Engineer: The target is NEMF, a subunit of the ribosome quality control complex, and the sequence used may be a single domain of it: MKTRFSTVDLRAVLAELNASLLGMRVNNVYDVDNKTYLIRLQKPDFKATLLLESGIRIHTTEFEWPKNMMPSSFAMKCRKHLKSRRLVSAKQLGVDRIVDFQFGSDEAAYHLIIELYDRVS

The starting design is a 71-residue minibinder: MTEEEREELEDFRYDQVEKFLEEIGDRKKGLKLARALQEIVREFRAGKISLKEAKRRILEVARRFLEEARQ

Co-folded model of the target and the binder:
């Protein structure tokens, strides 16, 4: 089992996320630890949780992750900027292992950038 | 209790800690608040109190912490 995404795997994951999550509103953001965050998304009759572990992985989860007892400064910033905004796109920047999640549009857009490390060169 | 009710209460608890941190800015006091509120969540998850009662208690505890920190 792979512990990190390849470039091909990342593109497949992002295609799935865009197919299932685009247009959903951010309900909340939680910390799991200093590099792992949960973004709760919703639309009528559907909820999803996006897990972002910096350097490691990006995917949805149905697992109940232990959350920090209080939000970090980063989580508070994310909650301020992301709550109630729609996920507009999730795309890879060029050929690098960097993902740009765009929430909201135009001048009100907020970009969340996540890098995934490459264990094999 | 439902998964939706657990999520709703966790969001509510987190929101109250966030509001305290935004107003007071003291993370040591914020952690004390978070610990106090987590006990209420545990009672809810154990089935000892309803969602409505858990929210009521969370609001009361948060108000007390804010009042104390403002003095």
């Amino acid at each position: 089992m792979k512990t990190r995404f390849s470039t091909v795997d990342l593109r497949a994951v992002l295609a799935e996320l865009n197919a299932s999550l685009l247009g959903m509103r951010v309900n909340n953001v939680y910390d799991v630890d200093n590099k792992t965050y949960l973004i709760r998304l919703q639309k009528p009759d559907f909820k999803a949780t996006l897990l972002l572990e910096s350097g490691i992985r990006i995917h949805t989860t149905e697992f109940e992750w232990p959350k920090n007892m209080m939000p970090s400064s980063f989580a508070m910033k994310c909650r301020k900027h992301l709550k109630s905004r729609r996920l507009v796109s999730a795309k890879q920047l060029g050929v690098d292992r960097i993902v740009d999640f765009q929430f909201g549009s135009d001048e009100a857009a907020y970009h969340l950038i996540i890098e995934l490390y490459d264990r094999v060169s | 209790m439902t998964e939706e009710e657990r999520e709703e209460l966790e969001d509510f608890r987190y929101d109250q800690v966030e509001k305290f941190l935004e107003e007071i800015g003291d993370r040591k006091k914020g952690l004390k608040l978070a610990r106090a509120l987590q006990e209420i969540v545990r009672e809810f998850r154990a089935g000892k109190i309803s969602l409505k009662e858990a929210k009521r208690r969370i609001l009361e505890v948060a108000r007390r912490f804010l009042e104390e920190a403002r003095q």

How does it sit?

Analyst: Its first two helices face the target. Helix 1 runs past NEMF's strand residues Asn28, Tyr30 and Arg40 and reaches Met76 and Arg79 on a target helix. Both binder helices meet the target loop carrying Met69, Met70 and Pro71, while helix 3 stays clear. All structures and binding changes here are computed, with nothing measured in the lab.

Engineer: The first step is E18K, in helix 1. What happens?

Analyst: It gives a predicted loss. The binder's Glu18 lies against NEMF's Met76 and Arg79 and forms a salt bridge with the arginine. With lysine, the complex cannot be placed reliably, so there are no new contacts to read. A positive charge facing Arg79 is a plausible cause.

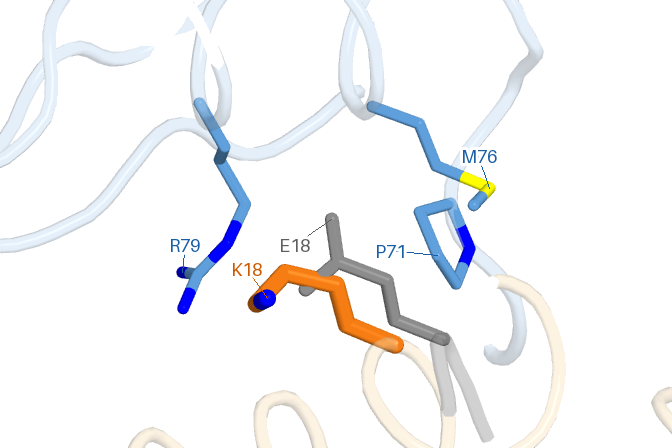
E18K near NEMF's Pro71, Met76 and Arg79, with the old side chain gray, the new one orange and target residues blue. Throughout, dashed lines are the polar contacts of just the one model drawn; the description keeps to bonds found in a majority of the models.

Engineer: What about L31Y, in helix 2?

Analyst: Predicted binding holds level. The binder's Leu31 rests on the target's Met70, and tyrosine reaches Met69 as well. The ring fits, but the extra contact brings no evident benefit, so leucine stays.

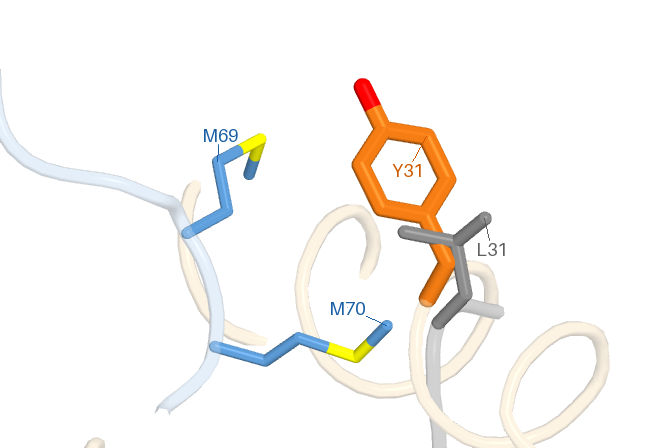
L31Y beside the target's Met69 and Met70.

Engineer: And E7I, early in helix 1?

Analyst: There is no real change in the prediction. Isoleucine gives up Glu7's salt bridge to NEMF's Arg40 and only grazes that residue, while the binder's Tyr14 picks up a hydrogen bond to the target's Asp31. Either the bridge is worth little or the new bond offsets it.

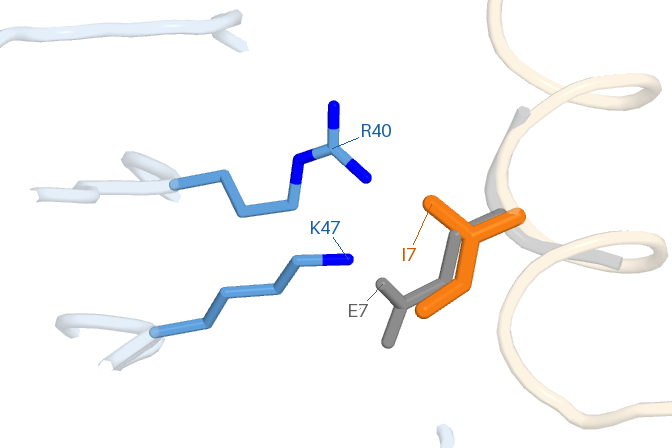
E7I with the target's Arg40 and Lys47.

Engineer: How does E7R do at the same position?

Analyst: It brings a large predicted gain and becomes the template. Arginine replaces the salt bridge with a positive charge near NEMF's Arg40, which would normally be unfavorable, yet it lies against both Arg40 and Glu64. Elsewhere, the binder's Asp11 loses its hydrogen bond to the target's Asn28 and settles against Tyr30. The binder's Arg13 gains a bond to the target's Asn68 backbone, and Tyr14 gains one to Asp31.

That last bond also appears with isoleucine, so it is unlikely to explain the gain alone. My inference is that a long, positive side chain reaching acidic Glu64 helps seat the helix.

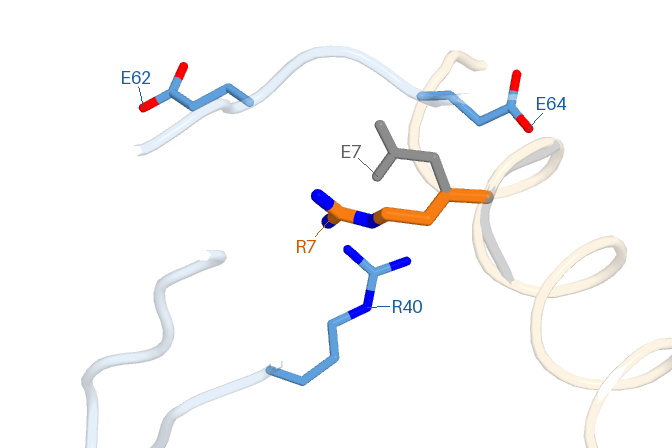
E7R with the target's Arg40, Glu62 and Glu64, the old binder laid onto the new pose.

Engineer: What does E39K do in helix 2?

Analyst: The prediction hardly moves. Neither side chain keeps in contact with NEMF, which probably explains why reversing the charge is tolerated. The template keeps Glu39.

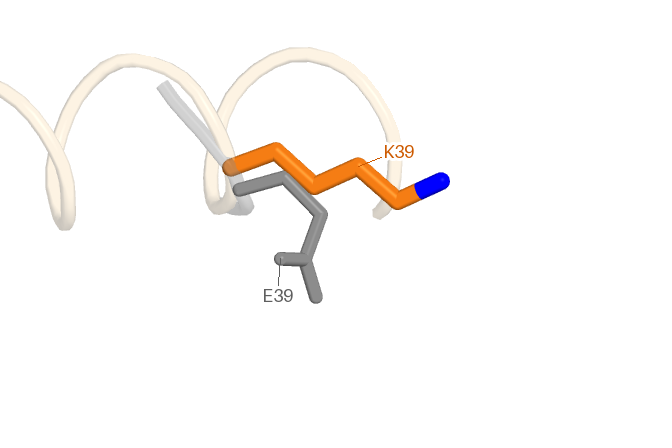
E39K, with no target residue close enough to draw.

Engineer: Next is R27M, also in helix 2.

Analyst: That causes a large predicted loss. The binder's Arg27 lies along the target's Met70 and hydrogen-bonds to the backbone of Pro71. The methionine variant has no dependable bound arrangement. Methionine could supply a greasy surface, but its side chain cannot donate that bond, which suggests the arginine's polar tip matters.

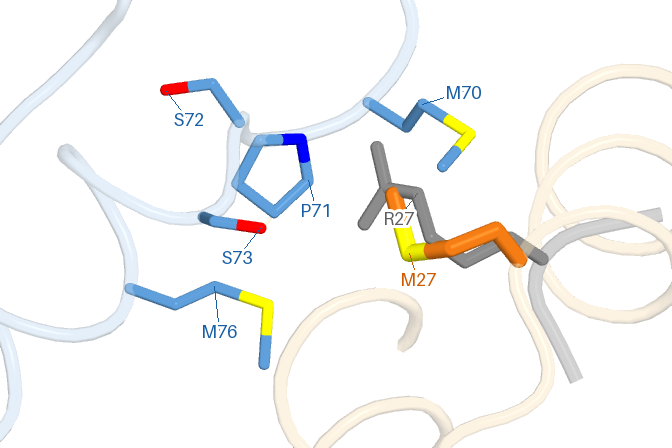
R27M beside the target's Met70, Pro71, Ser72, Ser73 and Met76.

Engineer: What if the binder's Arg7 becomes tyrosine, R7Y?

Analyst: The predicted loss is large. Tyrosine still touches NEMF's Arg40 but not Glu64, and the binder's Arg13 loses its bond to the target's Asn68 backbone. Glutamate, isoleucine and tyrosine all lack these contacts and all trail arginine, so bulk alone does not seem sufficient here.

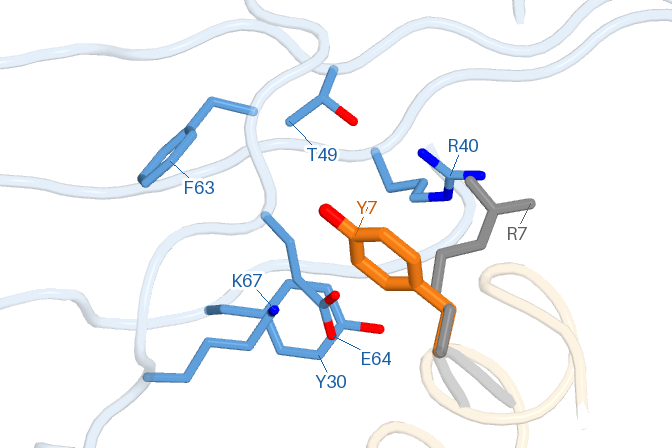
R7Y among the target's Tyr30, Arg40, Phe63, Glu64 and Lys67, the old binder laid onto the new pose.

Engineer: How about E10G, in helix 1?

Analyst: It yields a predicted gain, and the template now carries E7R+E10G. The binder's Glu10 leans on NEMF's Lys67 and bonds to its backbone, but also puts a negative charge near Glu64. Glycine only brushes Lys67. Relief of that repulsion may outweigh both the lost bond and glycine's usual cost to a helix, though extra room could also contribute.

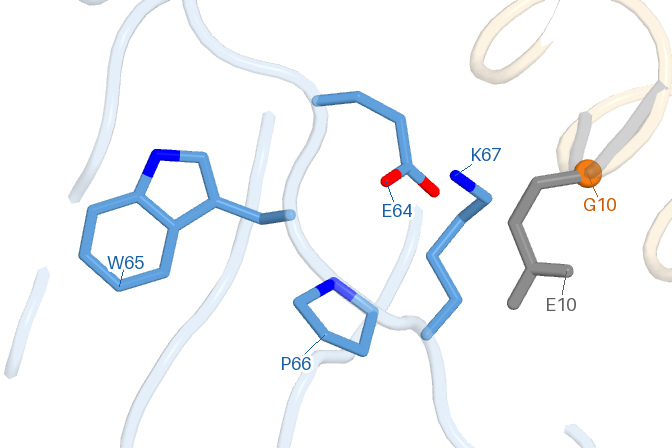
E10G beside the target's Glu64, Trp65, Pro66 and Lys67.

Engineer: And R35L, in helix 2?

Analyst: It comes out about even in the prediction. The template's Arg35 only skims the target's Met69, and leucine sits against it more fully, while the binder's Arg7 loses contact with Glu64. The effects may cancel, or that Glu64 contact may be only part of what Arg7 offers. The change is not kept.

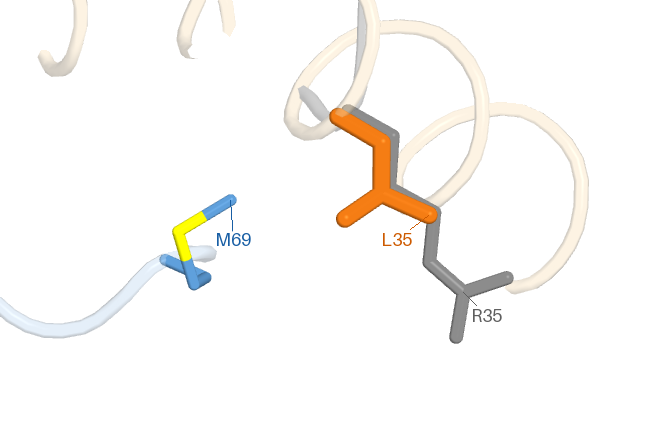
R35L next to the target's Met69.

Engineer: What comes of R13F, in helix 1?

Analyst: A large predicted loss follows. The binder's Arg13 hydrogen-bonds to the backbone of NEMF's Asn68 and Met69 and lies against Met69. With phenylalanine, no trustworthy complex emerges. Backbone carbonyls on a loop are natural partners for arginine, and a phenyl ring has no comparable donor to offer them.

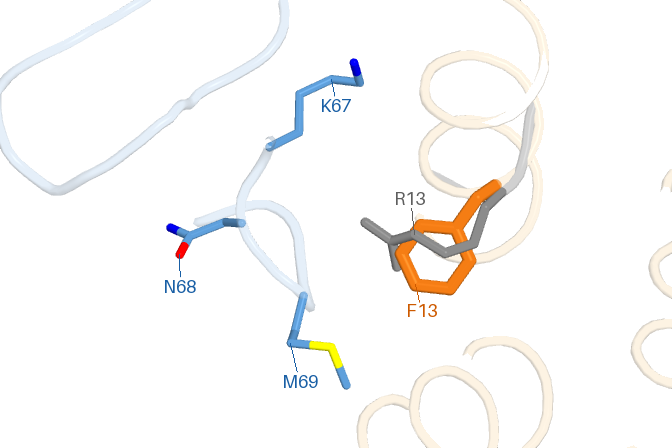
R13F near the target's Lys67, Asn68 and Met69, the variant laid onto the earlier design's pose.

Engineer: And D11Y, in the same helix?

Analyst: This is a large predicted loss. In the template, Asp11 sits against NEMF's Tyr30 and forms salt bridges with Arg40 and Lys67. The tyrosine variant's placement is too uncertain to interpret. It removes the charge and adds bulk at a site that appears suited to a small acid, and either could be responsible.

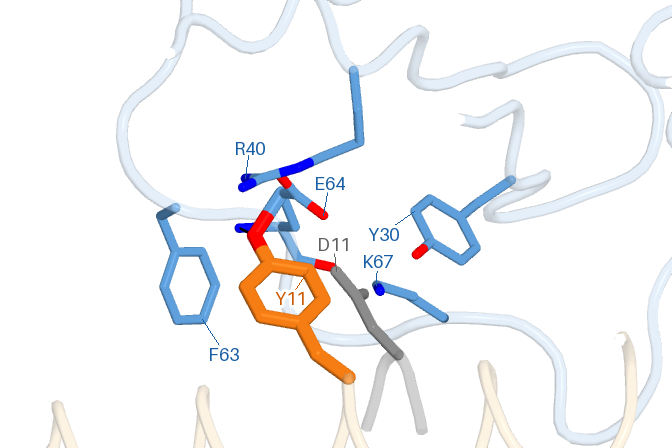
D11Y among the target's Tyr30, Arg40, Phe63, Glu64 and Lys67.

Engineer: D15E lengthens an acid in helix 1. How does it fare?

Analyst: It registers a predicted loss. The binder's Asp15 touches and hydrogen-bonds to the target's Tyr30 and forms a salt bridge with Arg79. Glutamate keeps the Tyr30 contacts and adds a bond to Asn28, but the bridge goes. The extra carbon seems to move the charge away from its more useful partner.

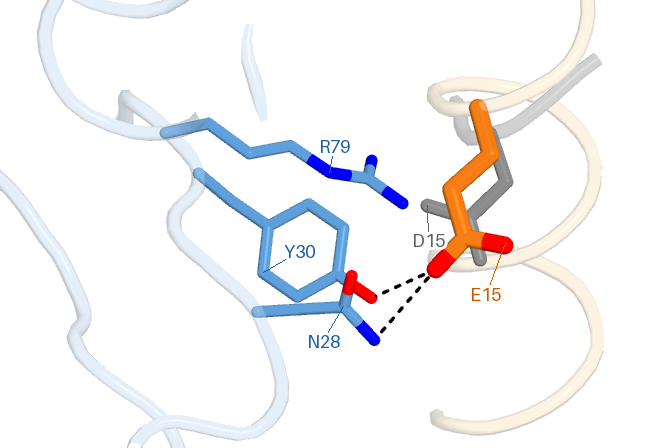
D15E with the target's Asn28, Tyr30 and Arg79.

Engineer: What about K52E, in helix 3?

Analyst: Predicted binding is essentially unchanged. The position stays out of the interface with either charge, and the template keeps Lys52.

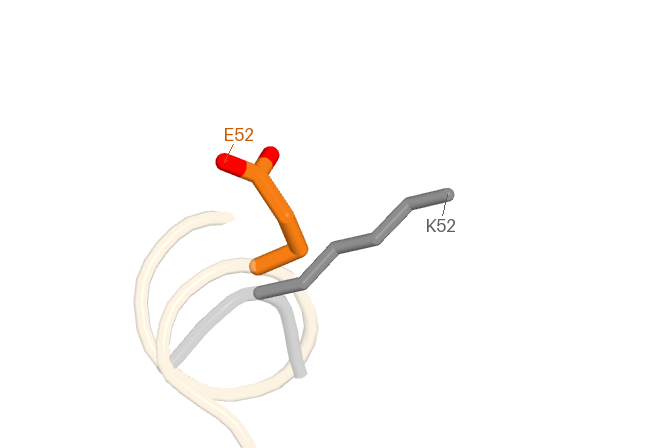
K52E, with no target residue within drawing range.

Engineer: And L59K, further along that helix?

Analyst: That is neutral in the prediction and is not adopted. Neither leucine nor lysine engages NEMF. The result says little about whether the binder folds as stably without that leucine.

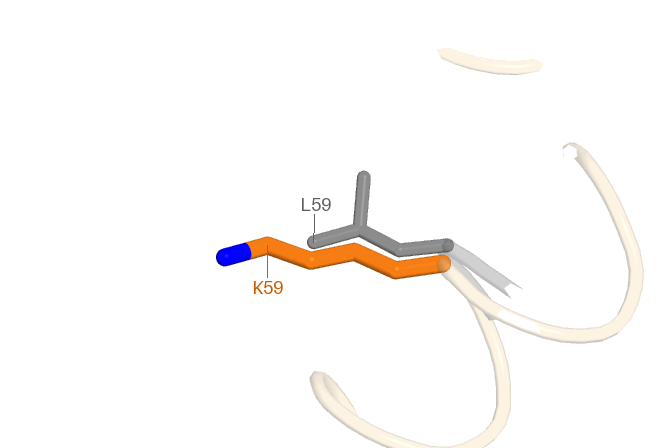
L59K, with no target residue near enough to show.

Engineer: What does R6K do, near the start of helix 1?

Analyst: It makes no appreciable predicted difference. Both side chains just graze NEMF's Glu64. The binder's Glu3 loses its contact and backbone hydrogen bond with Glu64, so those look dispensable. Arg6 stays.

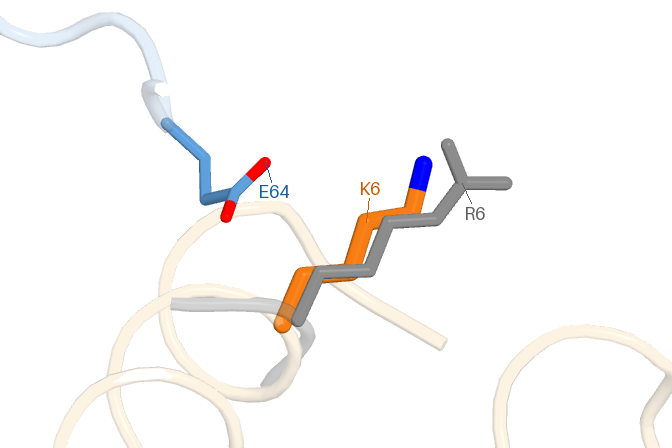
R6K near the target's Glu64.

Engineer: How does the same swap do at position 13, R13K?

Analyst: Here there is a predicted loss. Lysine retains the bond to the target's Met69 backbone, but loses the Asn68 bond and no longer lies against Met69. Together with phenylalanine's larger loss, this suggests that a charged donor does part of the job, while arginine's broad, forked tip spans the loop better.

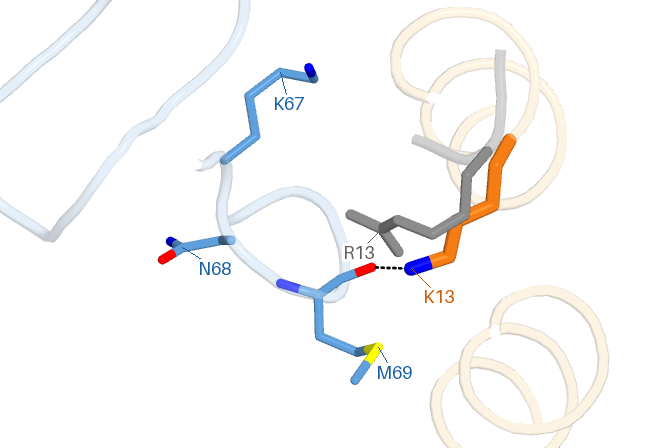
R13K beside the target's Lys67, Asn68 and Met69.

Engineer: And R45K, in helix 2?

Analyst: The prediction stays about where it is. The template's Arg45 makes only glancing contact with NEMF's Glu64, and lysine makes no lasting contact at all, at no evident cost. Arginine remains.

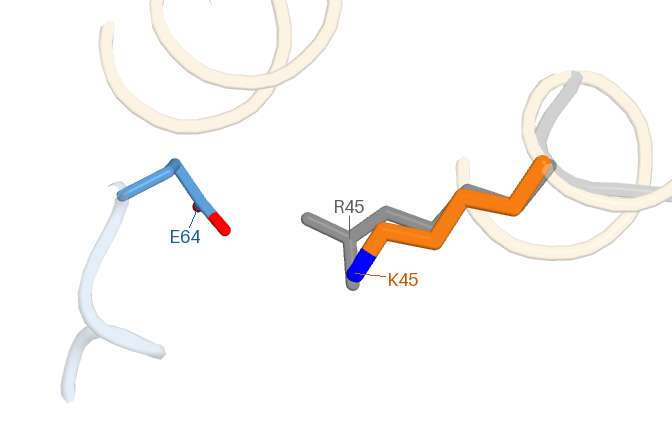
R45K near the target's Glu64.

Engineer: What about R45N there?

Analyst: It produces a large predicted loss. Asparagine, like lysine, stays off the target. The binder's Glu3 also stops touching NEMF's Glu64, but that is harmless in R6K, so the contacts do not explain this result. Arginine and lysine share a positive charge and both favor helices more than asparagine does, and either property might matter.

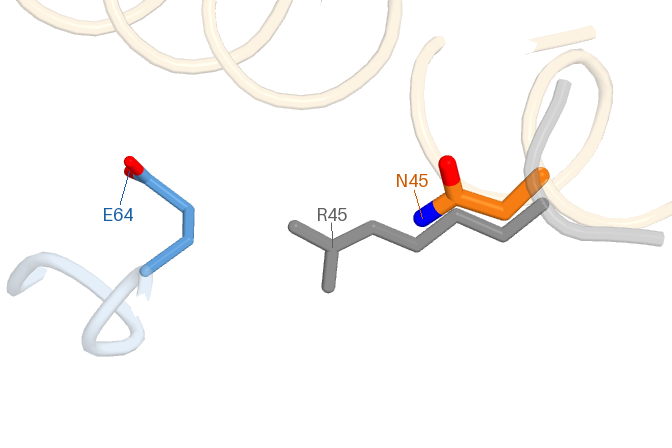
R45N near the target's Glu64.

Engineer: Which design is best overall?

Analyst: The template with E7R+E10G, a large predicted gain over the start, with a confidently modelled interface. Its sequence is: MTEEERRELGDFRYDQVEKFLEEIGDRKKGLKLARALQEIVREFRAGKISLKEAKRRILEVARRFLEEARQ

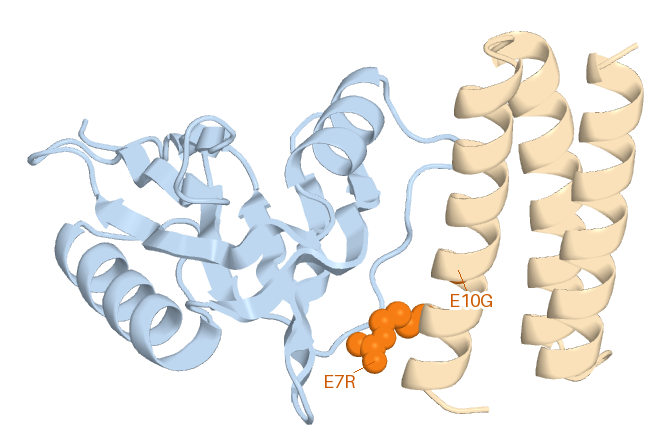
The final complex, with NEMF pale blue, the binder pale orange and the side chains that differ from the start as orange spheres.

Engineer: So what does this target want from a binder?

Analyst: The predictions favor a helix 1 with closely matched polar side chains. Arginine does best at position 7, beside NEMF's Arg40 and Glu64, and glycine beats glutamate at position 10. The binder's Asp11 pairs with the target's Arg40 and Lys67, and Asp15 has the length to meet Tyr30 and Arg79. Glutamate is preferred to lysine at position 18, near Arg79, although the final model shows contact there without the original salt bridge.

The predictions also favor the binder's Arg13 and Arg27, which bond to the target's backbone from Asn68 to Pro71. The binder's Tyr14 sits centrally against NEMF's Tyr30, Asp31 and Pro71, and Val17, Leu21 and Ala34 cover the target's methionines, though no step tests those positions. Arginine or lysine suits position 45, for uncertain reasons.

The changes to avoid, as predicted, are aromatic rings at binder positions 7, 11 and 13, weaker hydrogen bonding at 13 or 27, a longer acid at 15, a positive charge at 18 and asparagine at 45. Added contact with NEMF's Met69 from positions 31 or 35 brings no predicted benefit, and neither do the changes away from the interface.